Interviewer: The target is a bacterial DUF4313 domain-containing protein: MIPTWIIHFIPCGQVSYHTHGLNAYGSLELELNLPLEPNQGSVFINLIANEIAEKGKRYRSGDREDDVFNLPVYLYETTPIQPSGSNDRVLRILFCDPAGRYPWEPECEGMYSRQLNVLEKKEMATLLHTRKNGDFHSGPN

The starting design is a 94-residue minibinder: MIFTSDFLKGIKLEVKEDEDTVYIKLEDEEDDGKTIEILVYKNKEDEDEYEVIIKGNDDDGDSLRIYKFIEDGSVIIRFEKDDGQAFEIEIPLN

Here is the predicted structure of the unmutated complex.
């Protein structure tokens, strides 16, 4: 019997999706904060969940996933927008807007900008900047 | 093979929020007559004042169970299929 995760859908306030059960695969739970239609939101979050559960991928904060969606997404470790009793960290899946701008970039608009709050935008921008400058010479293999 | 969560496959889910209510509709994509409608009144005074009304037409669908409960200040509507797939809608009560 292989454990599964379930999807929690929060339709009110800031629309959100998160998983419950990915800890059985050694991962933080996922969070997706776009006002997608529920069927689409469930499919999108499951695409990353399947990379973790079926392919054994492990994401850390700031990682980019190029091969799952039409445009790259980023994974960002943060506090869930709807805290529950025992769950205080998530990997949030970050999408770009239609113009290709990510929520930490100043011109990202609307619902895509609201994927991160002001402090999270600064943190993510700093994290990626540090990786460019600190990891630029590390081309393994 | 790893069993993945795919609860909404074959189901159209609509959610509409008004000032005081959340309306939820599940409809079988291949059979428009198989619908479940859920109306949640968001609490105006406190947690004991929410109301969840479920109107279903899935009487041959022993494959879908619906539970209602409160967890951490939210109303939870949990759906379960016989194959173990589940899905939860979480409505914060403020």
């Amino acid at each position: 019997m292989i454990p599964t995760w379930i999807i929690h859908f929060i339709p009110c306030g800031q629309v959100s999706y998160h998983t419950h059960g990915l800890n059985a695969y050694g991962s933080l739970e996922l969070e997706l904060n776009l006002p997608l239609e529920p069927n689409q939101g469930s499919v999108f979050i499951n695409l990353i969940a399947n990379e973790i559960a079926e392919k054994g991928k492990r994401y850390r904060s700031g990682d980019r996933e190029d091969d799952v969606f039409n445009l790259p997404v980023y994974l960002y470790e943060t506090t869930p927008i709807q805290p529950s009793g025992s769950n205080d960290r998530v990997l949030r899946i970050l999408f770009c807007d239609p113009a290709g701008r990510y929520p930490w970039e100043p011109e990202c608009e609307g619902m895509y900008s609201r994927q991160l709050n002001v402090l999270e935008k600064k943190e993510m921008a700093t994290l990626l900047h540090t990786r460019k400058n600190g990891d630029f010479h590390s081309g393994p293999n | 093979m790893i069993f993945t969560s795919d609860f909404l496959k074959g189901i159209k889910l609509e959610v509409k929020e008004d000032e005081d209510t959340v309306y939820i509709k599940l409809e079988d994509e291949e059979d428009d007559g198989k619908t479940i409608e859920i109306l949640v009144y968001k609490n105006k005074e406190d947690e004991d004042e929410y109301e969840v009304i479920i109107k279903g037409n899935d009487d041959d669908g022993d494959s879908l169970r619906i539970y209602k409960f409160i967890e951490d200040g939210s109303v939870i509507i949990r759906f379960e299929k016989d194959d173990g797939q589940a899905f939860e809608i979480e409505i914060p009560l403020n």

How does it sit?

Designer: Every structure and binding outcome here is a model's prediction, with no assay behind it. The binder's seventh strand pairs with the target's Ile7 to Phe9. Its first strand lies against the target's Phe9, Pro11, Cys12 and Pro38, and its opening loop reaches the target's Trp5 and helical residues from Pro38 to Glu54.

Interviewer: The first round combines L13E and F87L. Leu13 touches the target's Pro38 and Asn39, and Phe87 its Ile7 and Phe9. How does the variant rank?

Designer: Below the start in predicted binding, with no reliable pose. Both replacements reduce nonpolar surface, but their effects can't be separated.

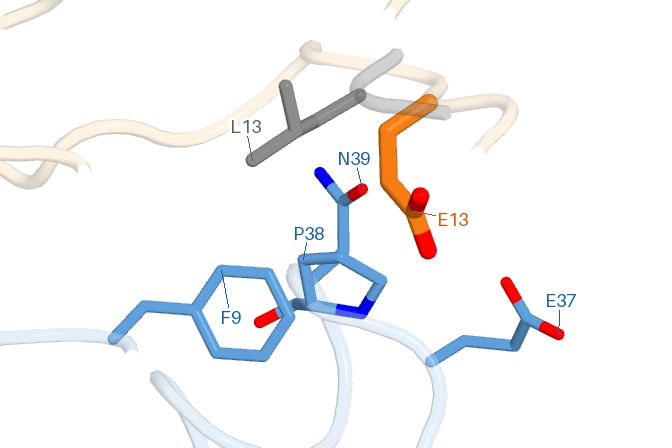
L13E, overlaid on the earlier pose near target Pro38 and Asn39, with the old side chain gray, the new orange and target residues blue. Each close-up shows one of several predicted models, with close polar atoms joined by dashes; the text counts only contacts that most of the models share.

Interviewer: Take A86E with E90D. Ala86 touches the target's Ile6; Glu90 pairs with its Phe9 and touches Ile10. Does binding drop?

Designer: No, it is predicted to hold steady. Glu86 still meets Ile6, and Asp90 trades Ile10 for a hydrogen bond to the target's His8. The backbone pairing survives, which probably explains the tolerance.

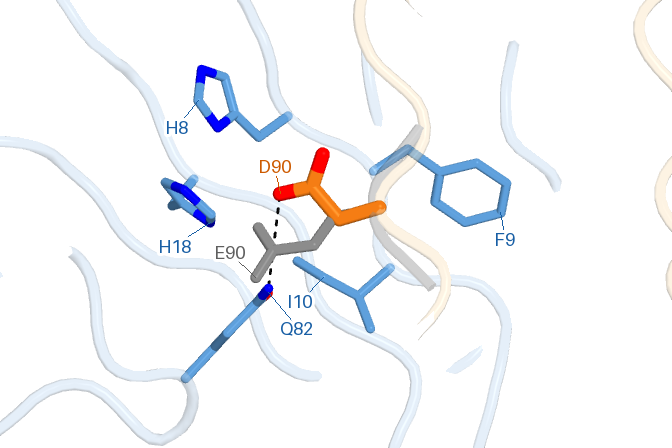
E90D beside target His8, Phe9 and Ile10.

Interviewer: Now L13M alone, where leucine rests on the target's Pro38 and its backbone bonds to Asn39. Is the target held less tightly?

Designer: No, more tightly in the model, making this the current lead. The contacts are the same; flexible, unbranched methionine may simply fit Pro38 better.

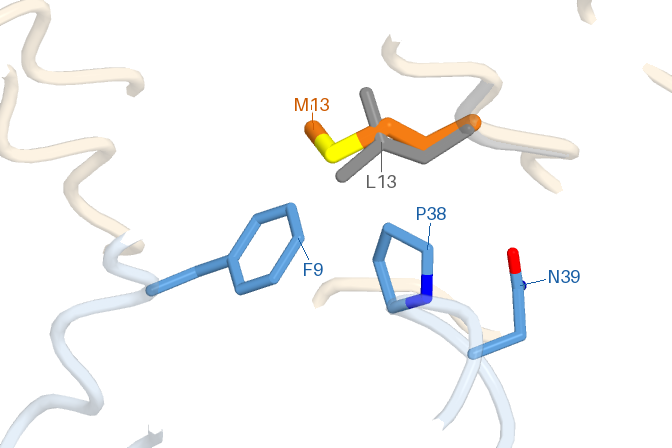
L13M with target Phe9, Pro38 and Asn39.

Interviewer: Where does M13I rank, replacing that methionine against the target's Pro38?

Designer: Below the current lead, by prediction. Unchanged contacts leave this unexplained, though isoleucine's branch near the backbone may fit less well.

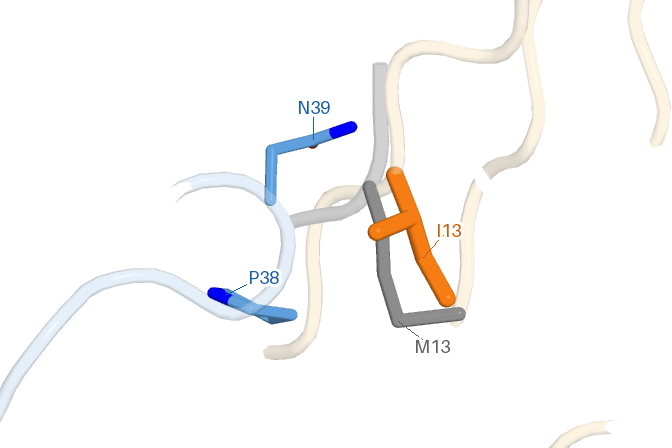
M13I beside target Pro38 and Asn39.

Interviewer: The binder's loop residue Leu8 lies against the target's Pro38 and Asn39. Does binding fall with L8E?

Designer: Yes, the predicted fall is steep. Glu8 finds no stable contact, the pose moves, and binder residues 11 and 13 lose their backbone bonds to Asn39. Leucine probably anchors the loop as a charged side chain cannot.

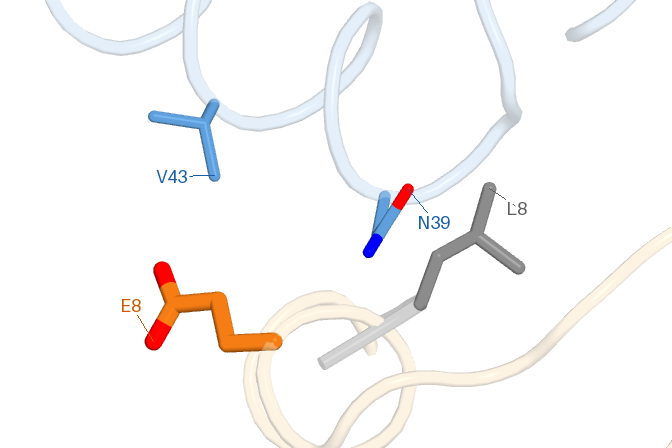
L8E near target Asn39 and Val43, with the old binder overlaid on the new pose.

Interviewer: And M1L with L8Y? Met1 has no lasting contact, while Leu8 covers the target's Pro38 and Asn39. A looser hold?

Designer: Yes, looser in the model. Tyr8 keeps both contacts and Leu1's backbone bonds to the target's Glu54, but Met13 loses its Asn39 bond. The ring may be too bulky, though either replacement could be responsible.

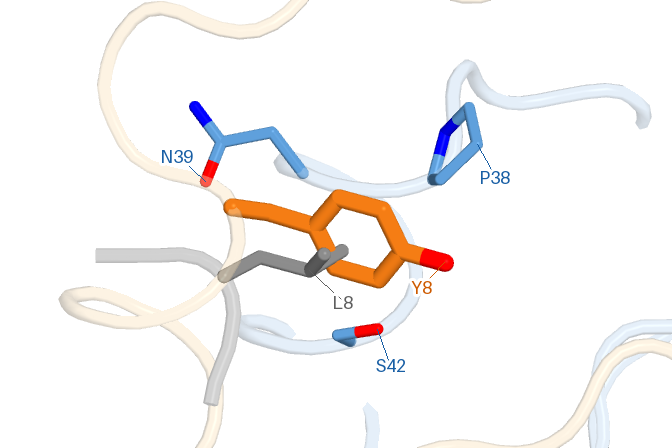
L8Y with target Pro38, Asn39 and Ser42.

Interviewer: Next come S5D and D59E, both in loops. Ser5's backbone bonds to the target's Asn46; Asp59 makes no regular contact. How does the pair rank?

Designer: Higher in predicted binding, so both enter the current lead. Neither new residue holds the target, but the binder's Asp6 now hydrogen-bonds to the target's Ser42 and touches Val43. The loop may settle better, though neither replacement can be credited alone.

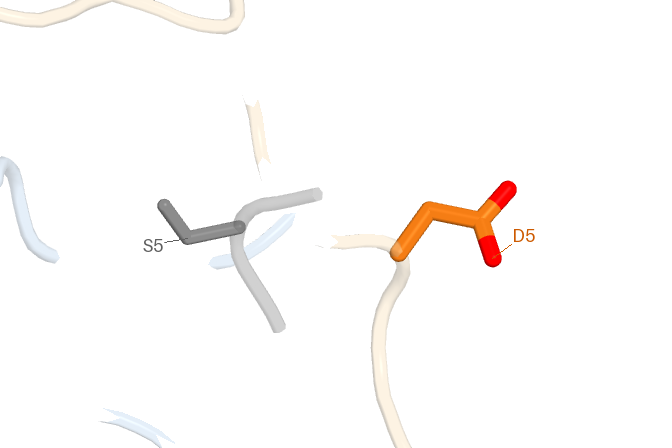
S5D, with the old binder overlaid on the new pose and no target residue close enough to draw.

Interviewer: Does binding drop with F87L alone? Phe87 sits against the target's Ile7 and Phe9.

Designer: Yes, sharply, the model says. Leu87 keeps Ile7 but loses Phe9, and the binder's Asp6 loses its bonds to the target's Ser42 and Asn46. Leucine likely lacks the ring's reach and broad face.

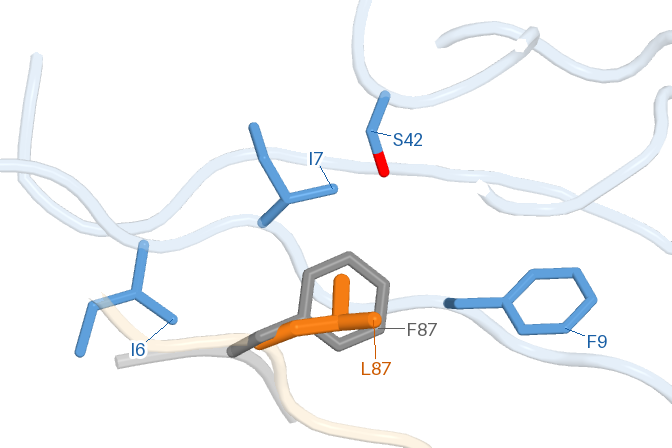
F87L among target Ile6, Ile7, Phe9 and Ser42.

Interviewer: Consider L8K with I91V. Leu8 meets the target's Pro38 and Asn39, and Ile91 its Pro11 and Cys12. Is the grip weaker?

Designer: Far weaker, as predicted. The pose shifts, with Lys8 only grazing Asn39 and Val91 only brushing Cys12. Lost nonpolar packing at either site could account for it.

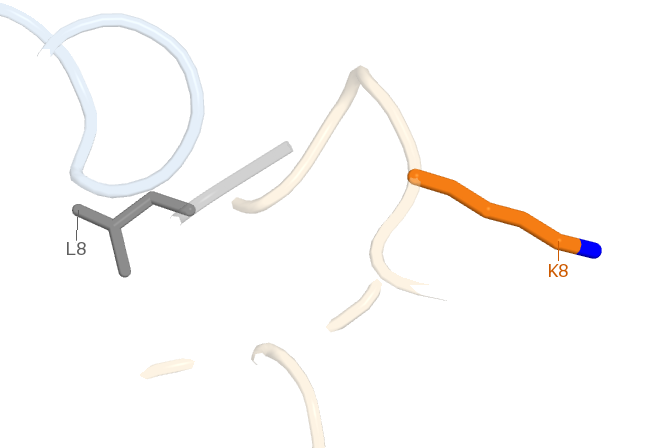
L8K, with the old binder overlaid on the new pose and no target residue within drawing range.

Interviewer: Where does V15A stand? In the binder's first strand, Val15 touches the target's Phe9, Pro11 and Pro38.

Designer: Far below the current lead in computed binding. Ala15 retains only Pro11, so a methyl group seems too small to fill this nonpolar patch.

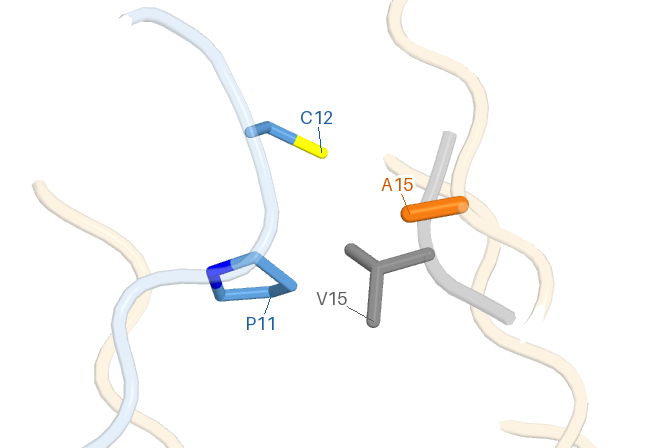
V15A near target Pro11 and Cys12, with the old binder overlaid on the new pose.

Interviewer: Does binding suffer with M13R, giving up methionine's contacts with the target's Pro38 and Asn39?

Designer: Yes, the model has it plunging. In a shifted pose, Arg13 lies on the target's Phe9 and Pro11, its backbone bonding to Glu37. Length alone apparently can't substitute for an uncharged fit against Pro38.

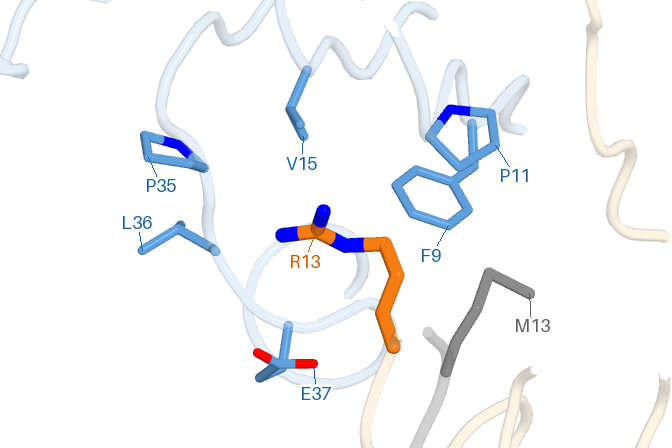
M13R near target Phe9, Pro11 and Glu37, with the old binder overlaid on the new pose.

Interviewer: What about L8V with F87L? Leu8 contacts the target's Pro38 and Asn39, Phe87 its Ile7 and Phe9. Less tight?

Designer: Yes, much less, by prediction. Val8 still touches both partners but loses its backbone bond to Asn39, and Leu87 again misses Phe9. F87L alone already costs heavily, so valine's share is unclear.

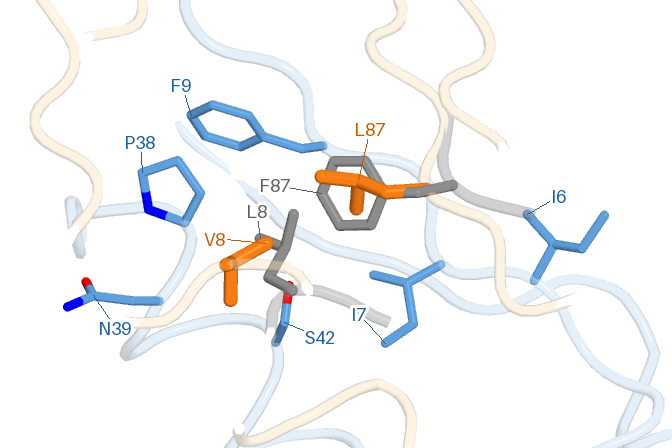
F87L and L8V with target Ile7, Phe9, Pro38 and Asn39.

Interviewer: How does M13S compare, with serine in methionine's place by the target's Pro38 and Asn39?

Designer: Its predicted binding is far lower. Ser13 touches Pro38 but bonds to the target's Glu37 instead of Asn39. Those polar bonds seemingly can't repay the lost nonpolar bulk.

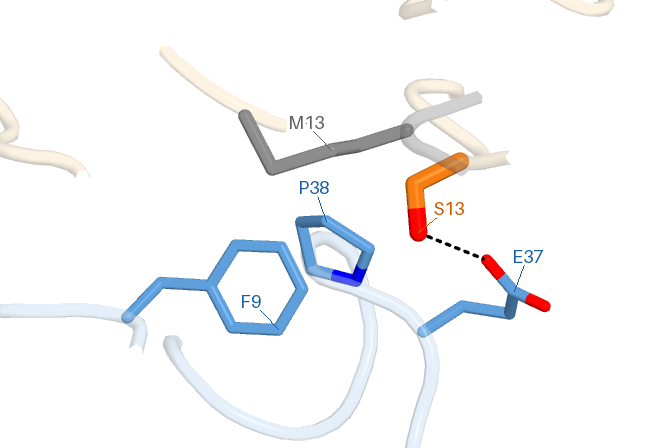
M13S near target Phe9, Glu37 and Pro38, with the old binder overlaid on the new pose.

Interviewer: Leu8 packs against the target's Pro38 and Asn39, with a backbone bond to the latter. Does L8P lower binding?

Designer: Yes, greatly, in the prediction. The binder shifts, and Pro8 meets the target's Pro38 and Ser42, leaving Asn39. Proline is nonpolar, but its rigid ring and missing amide hydrogen probably disrupt the loop.

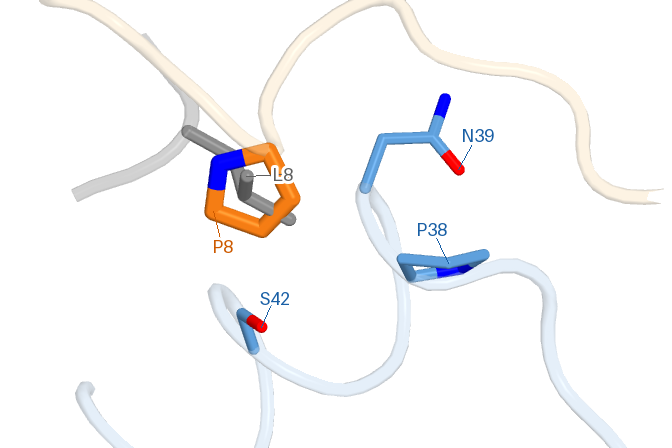
L8P with target Pro38, Asn39 and Ser42.

Interviewer: Glu88 pairs with the backbone of the target's Ile7 and Phe9 and bonds to His8. Does E88P loosen the hold?

Designer: Yes, drastically in the model, and no dependable pose emerges. Proline cannot donate a backbone hydrogen bond, so it likely breaks the strand pairing.

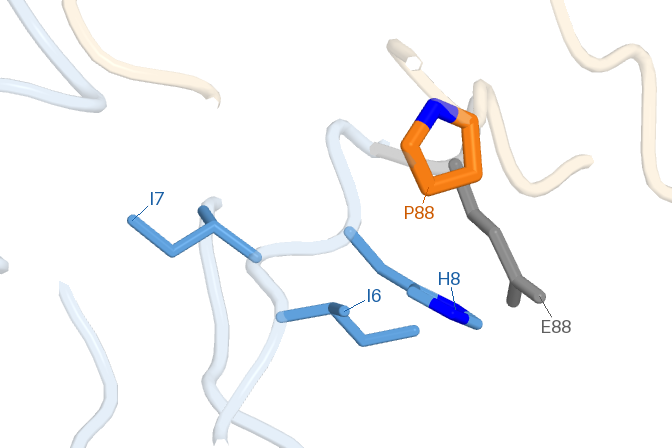
E88P beside target Ile6, Ile7 and His8.

Interviewer: How does A86L rank? Ala86 touches the target's Ile6.

Designer: About level with the current lead in predicted binding, so it isn't kept. Leu86 also touches Ile6. With glutamate tolerated too, this position looks undemanding.

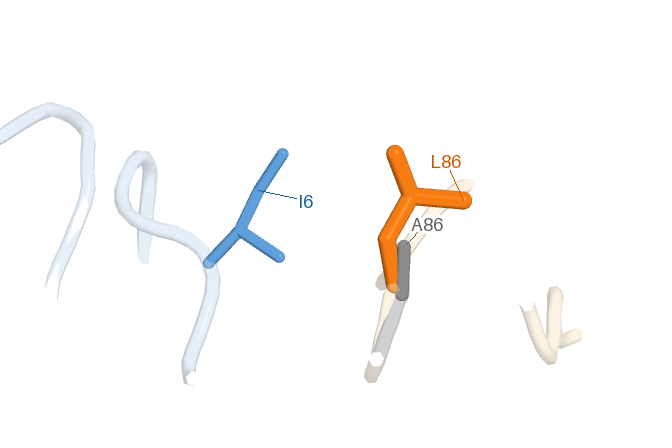
A86L against target Ile6.

Interviewer: Just past the seventh strand, Pro92 rests on the target's Ile10 and Gln82. Does binding drop with P92Q?

Designer: No, it is predicted to climb, and this becomes the current lead. Gln92 only skims the target's Cys12, but the binder's Glu88 and Glu90 gain packing on the target's Ile6 and His8, and Thr4's backbone bonds to its Glu54. Removing proline may let the strand settle.

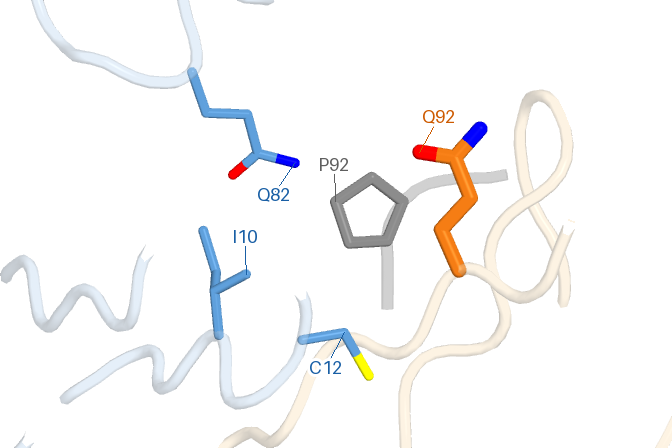
P92Q near target Ile10, Cys12 and Gln82.

Interviewer: Glu17, in the first strand, touches the target's Cys12. Is binding looser after E17A?

Designer: No, about equally tight in the model, and the current lead stays. Ala17 touches the target's Pro11 instead, suggesting the charge contributes little.

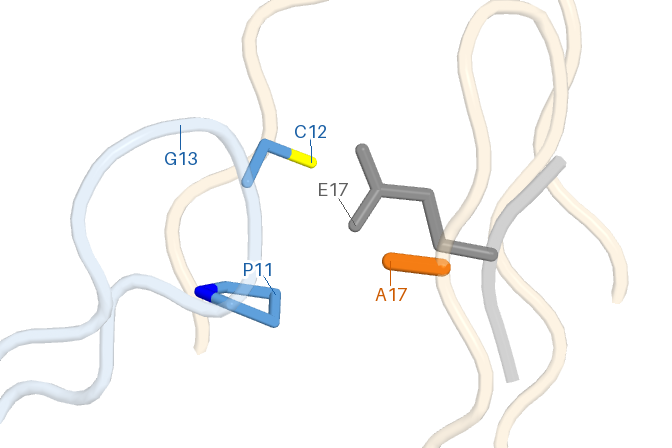
E17A near target Pro11, Cys12 and Gly13.

Interviewer: Where does D83L fall? The binder's loop residue Asp83 touches the target's Ile2.

Designer: Far below the current lead, by prediction. Leu83 makes no consistent contact, and the binder's Thr4 loses its bonds to the target's Glu54. Aspartate often stabilizes turns, so the loop's shape may depend on it.

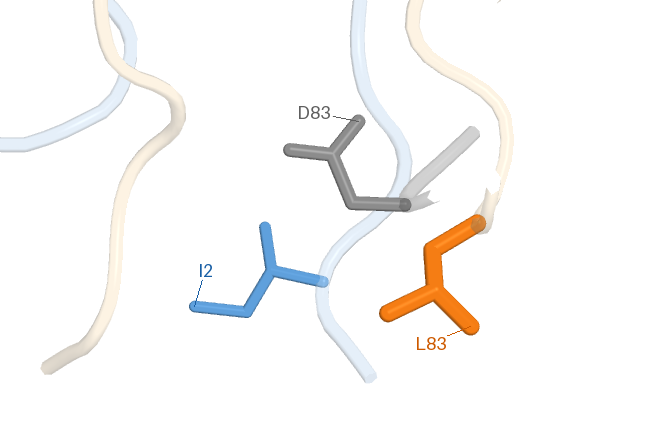
D83L beside target Ile2.

Interviewer: Which design comes out best overall?

Designer: The one carrying L13M, S5D, D59E and P92Q. Its modelled interface is confident, and its predicted binding far exceeds the start's: MIFTDDFLKGIKMEVKEDEDTVYIKLEDEEDDGKTIEILVYKNKEDEDEYEVIIKGNDEDGDSLRIYKFIEDGSVIIRFEKDDGQAFEIEIQLN

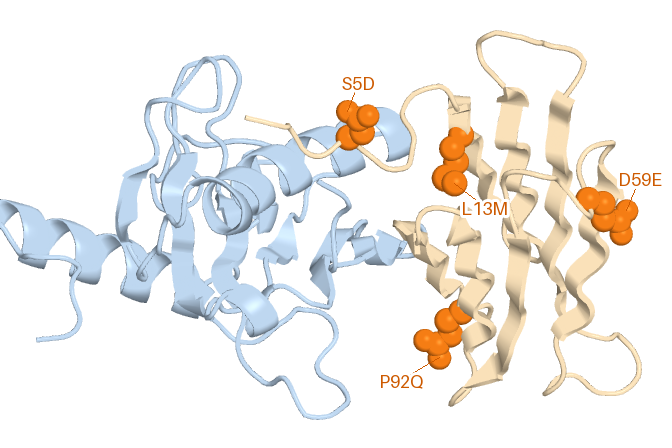
The final complex, target pale blue and binder pale orange, with side chains that differ from the start as orange spheres.

Interviewer: So what does this target want from a binder?

Designer: The predictions favor backbone pairing from binder positions 88 and 90 to the target's Ile7 to Phe9, backed by well-fitted nonpolar side chains. That means an aromatic ring at 87 against the target's Ile7 and Phe9, valine at 15 against its Phe9 and Pro11, and leucine at 8 and methionine at 13 against its Pro38, with backbone bonds to Asn39 nearby.

They also favor keeping Asp83, glutamine over proline at 92, and Asp5 with Glu59 as a pair. Positions 17 and 86 look permissive. They argue against proline at 8 or 88, charge at 8 or 13, isoleucine or serine at 13, and smaller side chains at 15 or 87.